User: The target is the small subunit of 3-isopropylmalate dehydratase: MQKIIEGRALKLGDDIDTDSILPGRYLTLSKAEDLGKHVMEGYDLHYKDKIREGDVLVAGSNFGCGSSREHAPIAIKAAGIQAVVAKSFARIFYRNATNIGLPLVEAPNGPDEIDEEDIVKLNLEEGSMKNMSKDKEYKTTKLPPFMFEILENGGLIDYLNNTEFKE

The starting design is a minibinder: QRKLSSEEIRALLEVIMFIIGGPEGDDKERVNRALDLLDRYEKNGNSRYLEEIIEILFEIVRSQ

Co-folded model of the target and the binder:
């Protein structure tokens, strides 16, 4: 996983819940690829069609609220999204995203000033987001250094399954 | 499979504390217990503490 992420912003609003991200009728799907085909269908039926590999979602407050389902962050990652930036995340969504290796970035300021298709650059180690299209920079939460090890291994679940504790 | 040192286990627990927020008080208590077990392991080398830490980590990951 790169400590610097640069990508095209796709804008979302506040209170994007897990049903908007992945409707409940798809929870029986098991393959990440299948889930990714239906990402954001609860928000906009054709939303997946505009996603390009490497895009960054930029949302307002409380992203990932609602029911706790790892399927939602799996769908986002499988659709080609590199990271999600939001003013805040529902904490259970944050845990589920970390479990499956989707980087999340909290940016209390800045998301409202990013427009659809702006290019954003995230420095995960230093805790910054730069809107490259408007040449403005904002503070974000820094990720703990060991988080990069976890994300590089595909998330906390994969990390723990492939790891033994030393004696 | 890779093995983790005590320092890496501590860093992992700190990441878990970072991601557990809001109303999940039980998970916060689990992380604090795991840190205490890790301190005990570092002092006396009893592998029983590592086994208990591993169980706690999987409980946290699987809780919903």
């Amino acid at each position: 996983m790169q400590k610097i992420i640069e990508g095209r912003a796709l804008k979302l609003g506040d209170d994007i819940d897990t049903d908007s991200i992945l409707p409940g009728r798809y929870l029986t799907l098991s393959k990440a690829e299948d889930l990714g085909k239906h990402v954001m269908e609860g928000y906009d039926l054709h939303y997946k069609d505009k996603i390009r590999e490497g895009d960054v979602l930029v949302a307002g407050s409380n992203f990932g609220c609602g029911s706790s389902r790892e399927h939602a962050p799996i769908a986002i990652k499988a659709a080609g999204i590199q990271a999600v930036v939001a003013k805040s995340f529902a904490r259970i969504f944050y845990r589920n995203a970390t479990n499956i290796g989707l980087p999340l970035v909290e940016a209390p300021n800045g998301p409202d000033e990013i427009d659809e298709e702006d290019i954003v650059k995230l420095n995960l180690e230093e805790g910054s987001m730069k809107n490259m299209s408007k040449d403005k920079e904002y503070k974000t939460t820094k990720l703990p250094p060991f988080m990069f090890e976890i994300l590089e291994n595909g998330g906390l679940i994969d990390y723990l399954n492939n790891t033994e504790f030393k004696e | 499979q890779r093995k983790l040192s005590s320092e890496e286990i501590r860093a992992l627990l700190e990441v878990i504390m970072f991601i557990i927020g809001g109303p999940e008080g039980d998970d916060k208590e689990r992380v604090n217990r795991a840190l205490d077990l890790l301190d005990r392991y570092e002092k006396n080398g009893n592998s029983r503490y590592l086994e208990e830490i591993i169980e706690i980590l999987f409980e946290i990951v699987r809780s919903q």

Where does it sit?

Advisor: It covers the target's helical stretch from Arg91 to Asn99 and its C-terminal region, from Thr141 to Glu167. The binder's short opening strand pairs with the target strand around Glu164. Its first helix lies along target Phe146 and Met147, its second reaches Arg95 and Glu167, and its third meets Leu160 and Phe165. The binder has 64 residues, so every higher number here belongs to the target. All structures and outcomes are computed, not measured.

User: Binder Lys3, on the strand, rests against target Glu164 and Lys166. Is predicted binding stronger or weaker with K3R?

Advisor: Neither; about equal. Arg3 touches only Lys166, but it keeps the positive charge, which may be why little changes. The starting sequence remains the working design.

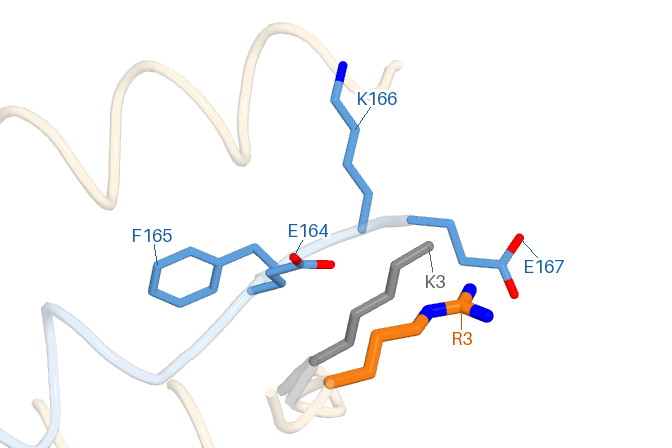
K3R is shown beside target Glu164 and Lys166, with the old side chain gray, the new one orange and target residues blue. The close-ups each come from a single predicted structure, whose polar contacts are dashed; the text counts only contacts that most of the models share.

User: Tyr41, in the binder's second helix, leans on target Glu167. Does Y41M improve binding?

Advisor: No, predicted binding is on a par. Met41 has no steady partner, and binder Leu50 also leaves Glu167, so packing there seems to count for little. The swap is not kept.

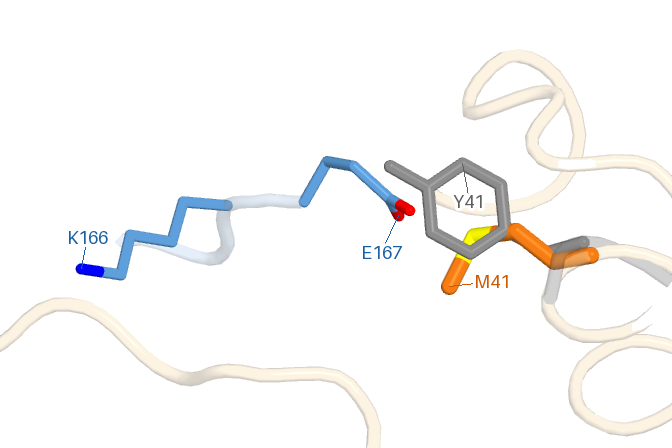
Y41M is shown with target Lys166 and Glu167.

User: Ser5, in the loop after the binder's strand, only grazes target Lys166. Does S5N tend to improve or spoil binding?

Advisor: It is predicted to improve it greatly, and S5N enters the working design. Asn5 still only grazes Lys166, so its own contacts don't explain the gain. Nearby, binder Leu4 trades Tyr159 for Phe146, while Leu12 and Leu50 pick up Phe165. The new loop residue may help seat the strand and helices against those aromatic rings.

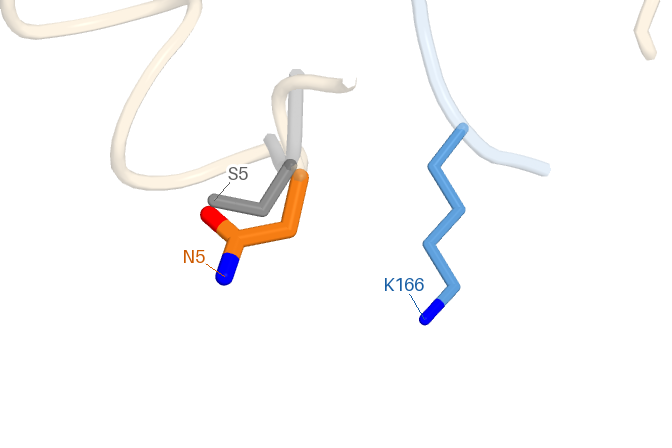
S5N is shown with target Lys166.

User: Binder Tyr41 still lies against Glu167. Does Y41H give the target a stronger partner than the working design?

Advisor: No, an equivalent one in the predictions. His41 keeps the contact, so one ring apparently serves as well as the other. Tyr41 stays.

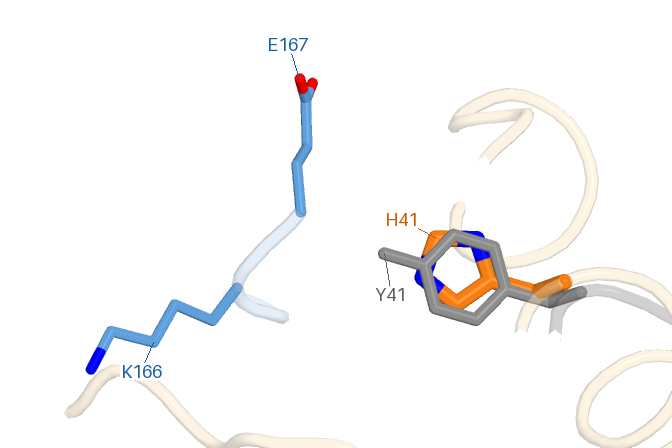
Y41H is shown with target Lys166 and Glu167.

User: Binder Leu4 nestles against target Phe146, Thr163 and Phe165, and its backbone pairs with Glu164 and Lys166. Stronger or weaker with L4Y?

Advisor: Far weaker, as modelled. Tyr4 keeps Thr163 and Phe165 but loses Phe146 and the backbone hydrogen bonds. Binder Ile16 also leaves Leu156, and Ile53 and Leu57 leave Phe165. The larger ring probably doesn't fit, prying the strand out of its pairing and shifting the helices. Leu4 stays.

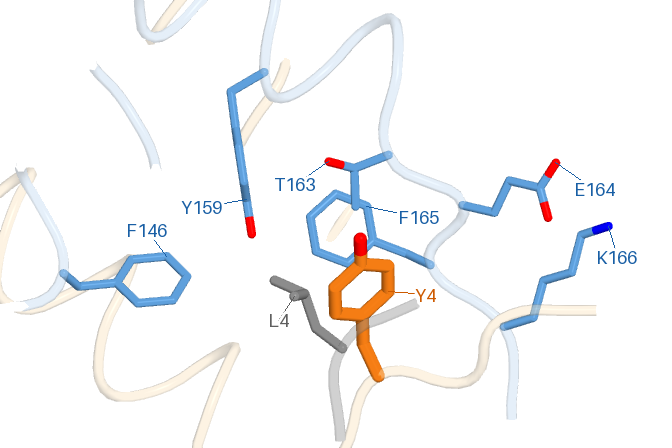
L4Y is shown with target Phe146, Tyr159 and Thr163 through Lys166.

User: In the binder, Lys3 touches Glu164 and Lys166, Glu8 brushes Phe146, Ile20 brushes Arg91 and Arg95, and Asp27 forms a salt bridge with Arg95. Do K3R, E8G, I20V and D27E together improve binding?

Advisor: No, predicted binding declines, and the swaps are dropped. Arg3 gains a salt bridge to Glu164, Val20 makes a backbone hydrogen bond to Arg91, and Glu27 keeps the Arg95 bridge. However, binder Leu12 and Ile53 lose Phe165, and Ile16 loses Leu156. The polar gains may not repay that lost packing, and Gly8 could loosen the first helix, but no swap can be singled out.

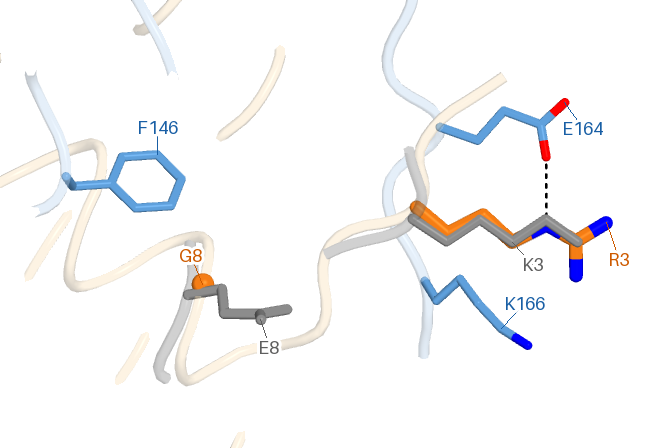
K3R and E8G are shown with target Phe146, Glu164 and Lys166.

User: Binder Gln1 touches Asn162 and hydrogen-bonds to Glu164, Asn5 skims Lys166, and Lys3 and Ile20 sit as before. Do Q1R, K3R, N5Y and I20V improve or spoil binding?

Advisor: They are predicted to spoil it badly, and none is kept. Arg1 loses the hydrogen bond, Arg3 bridges to Glu164 but nears the positive Lys166, Tyr5 has no steady contact, and Val20 only brushes Arg95. Binder Leu4 loses the Phe146 contact that arrived with Asn5. Replacing that asparagine is a plausible cause, though not an isolated one.

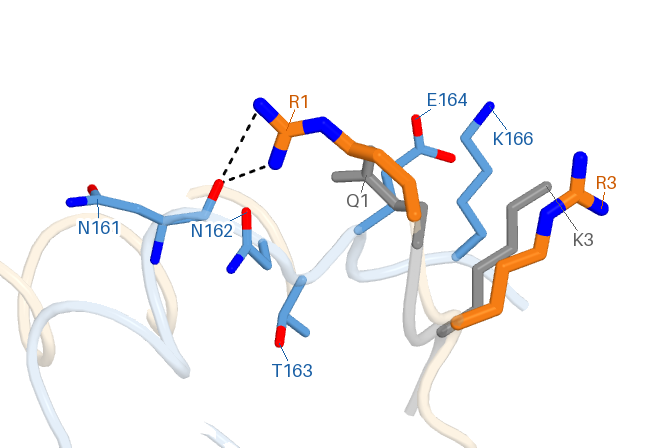
Q1R and K3R are shown with target Asn162, Glu164 and Lys166.

User: Val61, in the binder's third helix, sits on target Leu156 and Ile157. Does V61A make a stronger partner?

Advisor: No, the model gives a weaker one. Ala61 keeps Leu156 and adds a backbone hydrogen bond to Asn99, but loses Ile157, while binder Ile60 loses its bond to Arg95. Alanine is probably too small to cover this hydrophobic patch well. Val61 stays.

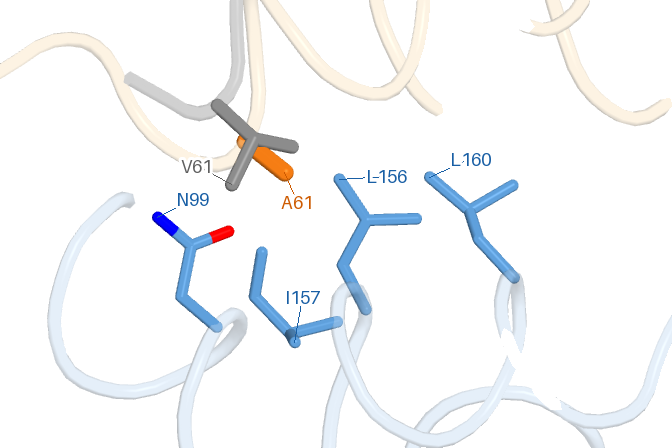
V61A is shown with target Asn99, Leu156, Ile157 and Leu160.

User: Binder Arg2 forms a salt bridge with Glu149 and pairs its backbone with Asn162 and Glu164. Val15 touches Pro144, Phe146, Met147 and Ile150, Tyr41 touches Glu167, and Ile54 touches Phe165. Stronger or weaker with R2I, V15T, Y41H and I54K?

Advisor: Stronger in the predictions, and all four join the working design. Ile2 gives up the salt bridge but keeps the pairing and lies against Tyr159 and Thr163. Thr15 retains the old contacts except Ile150, and His41 adds a hydrogen bond to Glu167. Lys54 still rests on Phe165 while hydrogen-bonding to the backbone of Leu160 and Thr163, a job suited to a long carbon chain with an amine tip. Y41H alone makes no clear difference, so the new contacts at positions 2 and 54 are plausible contributors, but the credit can't be divided.

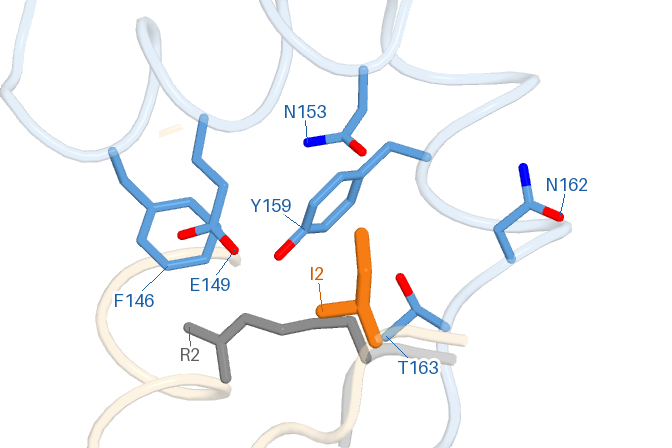
R2I is shown with target Glu149, Tyr159, Asn162 and Thr163.

User: Now binder Lys3 touches only Lys166, Gly22 skims Arg91 from a loop, and Thr15 and His41 sit as just described. Do K3R, T15V, G22P and H41F improve binding?

Advisor: No, computed binding declines sharply, so the working design stands. Arg3 bridges to Glu164 but comes near Lys166, Val15 trades Pro144 for Ile150, Pro22 still skims Arg91, and Phe41 loses the hydrogen bond to Glu167. Since position 41 tolerates other swaps, strain from proline in a glycine's place is a reasonable suspicion. The contacts don't settle it.

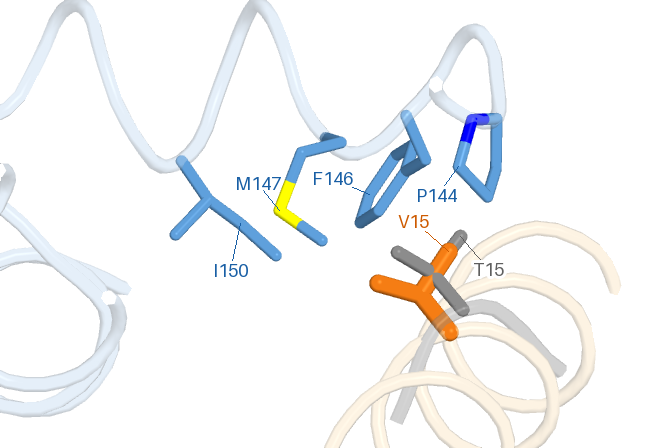
T15V is shown with target Pro144, Phe146, Met147 and Ile150.

User: Ser47, in the binder's third helix, has no lasting contact with the target. Does S47E improve or spoil binding?

Advisor: It seems to do neither in the model. Glu47 also stays clear of the target, which probably explains why the added charge is tolerated. It is not carried forward.

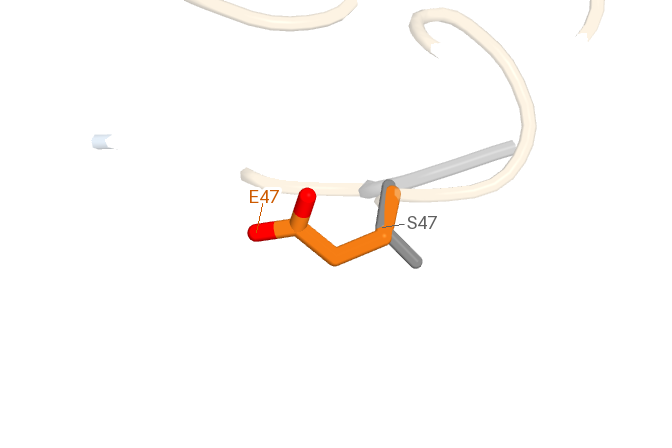
S47E is shown with no target residue close enough to draw.

User: Binder Ile2 lies on Tyr159 and Thr163, Ala11 touches Phe146, Ile60 makes a backbone hydrogen bond to Arg95, and Gln64 touches Arg95 and hydrogen-bonds to Asn96. Do I2V, A11I, I60Q and Q64Y make a stronger partner?

Advisor: No, a much weaker one is predicted, and the swaps are discarded. Val2 keeps only the backbone pairing, Ile11 still meets Phe146, Gln60 loses steady contact, and Tyr64 lies on Arg95 and Asn99 without the Asn96 bond. Binder Ser63 also loses its hydrogen bond to Arg95. Losses at both ends of the binder may add up.

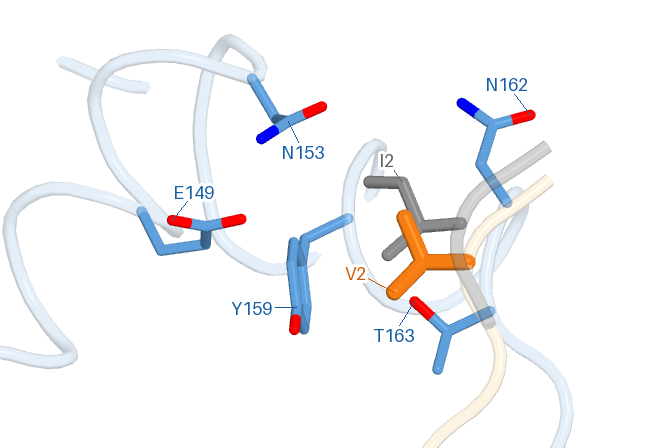
I2V is shown with target Tyr159, Asn162 and Thr163.

User: Phe18, in the binder's first helix, spans target Thr141, Leu143, Pro144 and Met147. Binder Leu50 touches Phe165 and Lys166, Lys3 touches Lys166, and Ala11 touches Phe146. Stronger or weaker with K3H, A11F, F18L and L50R?

Advisor: Much weaker, by prediction, so none is kept. His3 adds Glu164, Phe11 stays on Phe146, and Arg50 adds Glu167 and a hydrogen bond to the Lys166 backbone. Leu18, however, hardly reaches even Pro144, and binder Gln64 leaves Arg95 and Asn96. Losing the broad ring at position 18 is a likely cost, though the other swaps may share the blame.

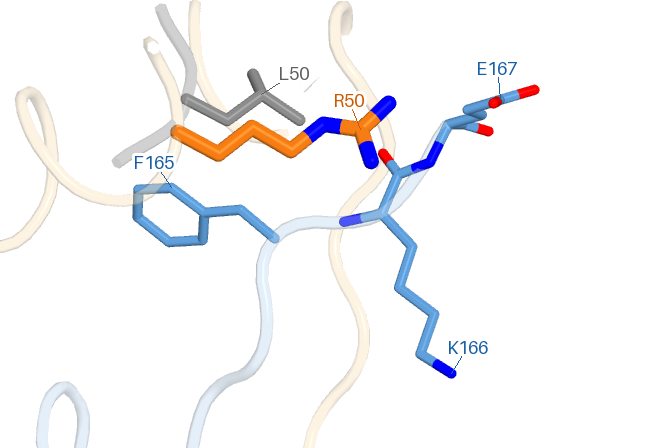
L50R is shown with target Phe165, Lys166 and Glu167.

User: Binder Thr15 meets Pro144, Phe146 and Met147, His41 hydrogen-bonds to Glu167, Glu52 has no steady partner, and Phe58 covers Leu160 and Asn161. Do T15G, H41F, E52M and F58L improve binding?

Advisor: No, predicted binding falls steeply, and this design is set aside. The model can't place it reliably on the target, so there are no new contacts to interpret. Glycine might destabilize the first helix and leucine might cover less of Leu160, but both ideas are conjecture.

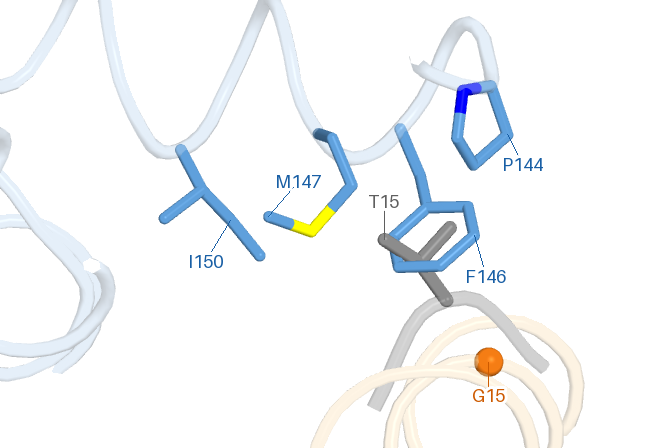
T15G is shown with target Pro144, Phe146, Met147 and Ile150.

User: In this working design, where Lys3 touches just target Lys166, does K3R alone improve or spoil binding?

Advisor: It is predicted to do neither, and Lys3 stays. Arg3 forms a salt bridge with Glu164, but such a pair may earn little where water competes for both charges.

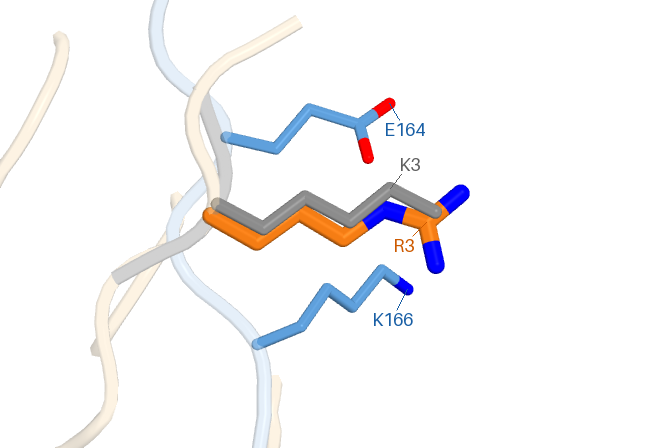
K3R is shown with target Glu164 and Lys166.

User: Binder Phe18 covers the patch around Pro144, Lys28 has no steady contact, Lys54 touches Phe165 and bonds to the target backbone, and Val61 sits on Leu156 and Ile157. Do F18W, K28R, K54H and V61A make a stronger partner?

Advisor: No, a weaker one as computed, so they are dropped. Trp18 keeps Pro144 and Met147 but exchanges Thr141 and Leu143 for Tyr94. Arg28 stays clear, His54 preserves the lysine's contacts, and Ala61 keeps both partners and adds a backbone bond to Asn99. V61A is unfavorable alone in an earlier design and could account for this, leaving the effect of Trp18 uncertain.

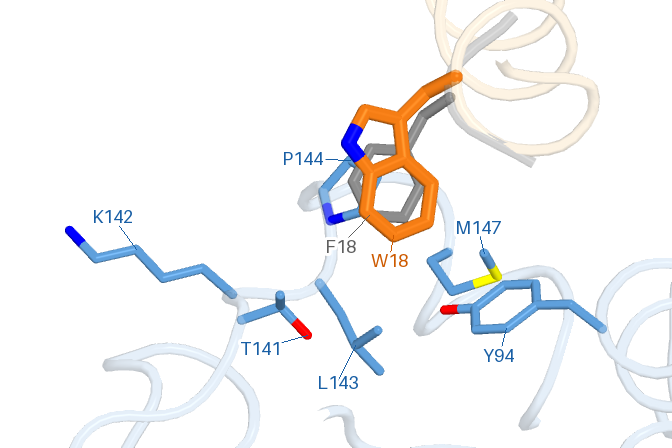
F18W is shown with target Tyr94, Thr141, Leu143, Pro144 and Met147.

User: Glu51, in the binder's third helix, makes no regular contact with the target. Stronger or weaker with E51Q?

Advisor: Neither; the predictions are about equal, and Glu51 stays. Gln51 is also out of contact, so this charge probably matters little. Binder Phe18 slips off Leu143 at no evident cost.

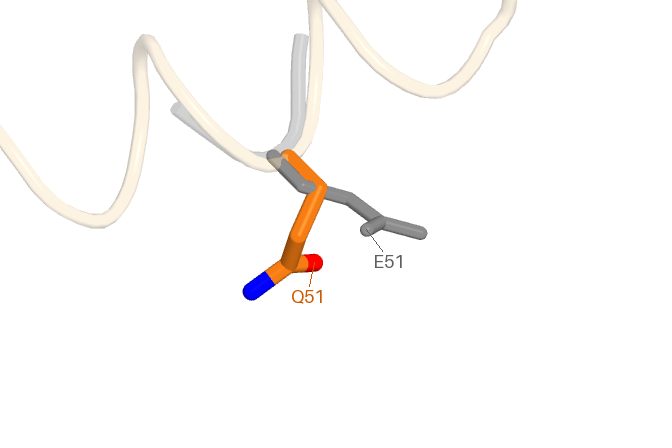
E51Q is shown with no target residue near enough to appear.

User: Binder Val61 still rests on Leu156 and Ile157. Does V61A alone improve on the present working design?

Advisor: No, predicted binding declines again, and Val61 is retained. Ala61 touches both residues this time, but binder Gln64 loses Arg95 and Asn96. Valine's branched side chain probably fills the space better and may steady the end of the helix.

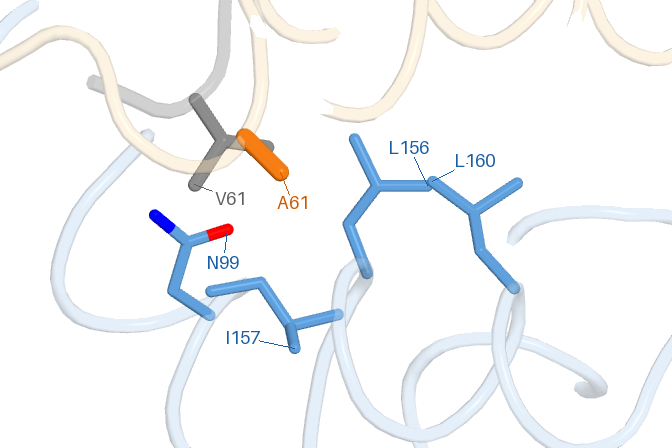
V61A is shown beside target Asn99, Leu156, Ile157 and Leu160.

User: Binder Ile19 touches Arg95, Thr98 and Met147 and makes a backbone bond to Arg91. Thr15 meets Pro144, Phe146 and Met147, while Ile60 and Ser63 hydrogen-bond to Arg95. Do T15V, I19V, I60L and S63P improve or spoil binding?

Advisor: They are expected to spoil it, and none is kept. Val15 adds Ile150 and Leu60 keeps the backbone bond, but Val19 gives up Arg91 and Met147 for Tyr94. Pro63 loses the Arg95 bond, and binder Gln64 leaves Arg95 and Asn96. Proline may distort the helix end, though its effect can't be separated from the others.

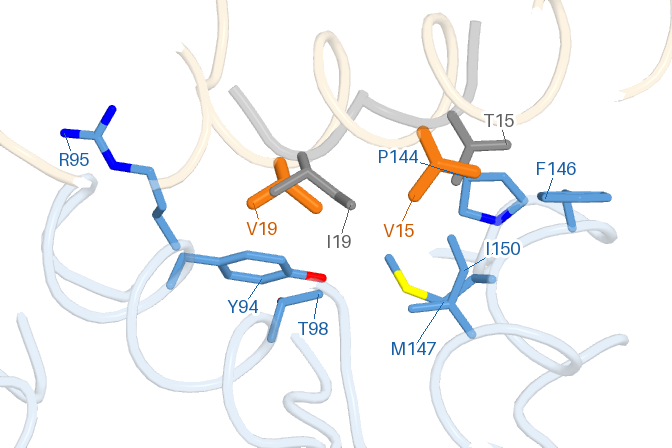
I19V and T15V are shown with target Tyr94, Arg95, Thr98, Phe146, Met147 and Ile150.

User: Which design comes out best overall?

Advisor: The one carrying S5N plus R2I, V15T, Y41H and I54K. It is predicted to bind far better than the start, with a confidently modelled interface: QIKLNSEEIRALLETIMFIIGGPEGDDKERVNRALDLLDRHEKNGNSRYLEEIKEILFEIVRSQ

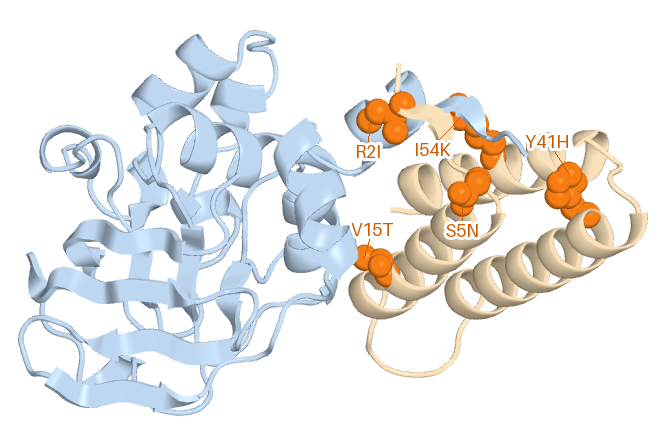
The whole final complex is shown with the target pale blue, the binder pale orange and side chains that differ from the start as orange spheres.

User: What does this target want from a binder?

Advisor: The predictions favor a paired strand backed by close hydrophobic packing. Binder positions 2 and 4 pair with the target backbone from Asn162 to Lys166, with leucine preferred to tyrosine at 4 and asparagine to serine at 5. Valine beats alanine at 61, over target Leu156 and Ile157. Single swaps support those three preferences.

Combined swaps suggest, less firmly, isoleucine at 2 against Tyr159, phenylalanine at 18 over Pro144 and Met147, and lysine at 54 reaching the target backbone. The favored design also keeps Leu12 and Leu57 on Phe165, Thr15 and Ile19 on Met147, and the polar Asp27, Ser63 and Gln64 around Arg95 and Asn96.

Single swaps at binder positions 3, 41, 47 and 51 change little. The predictions argue against a bulky ring at 4, trimming position 61, and probably giving up hydrophobic packing for a salt bridge. Every design that introduces glycine or proline also fares worse, though always alongside other swaps.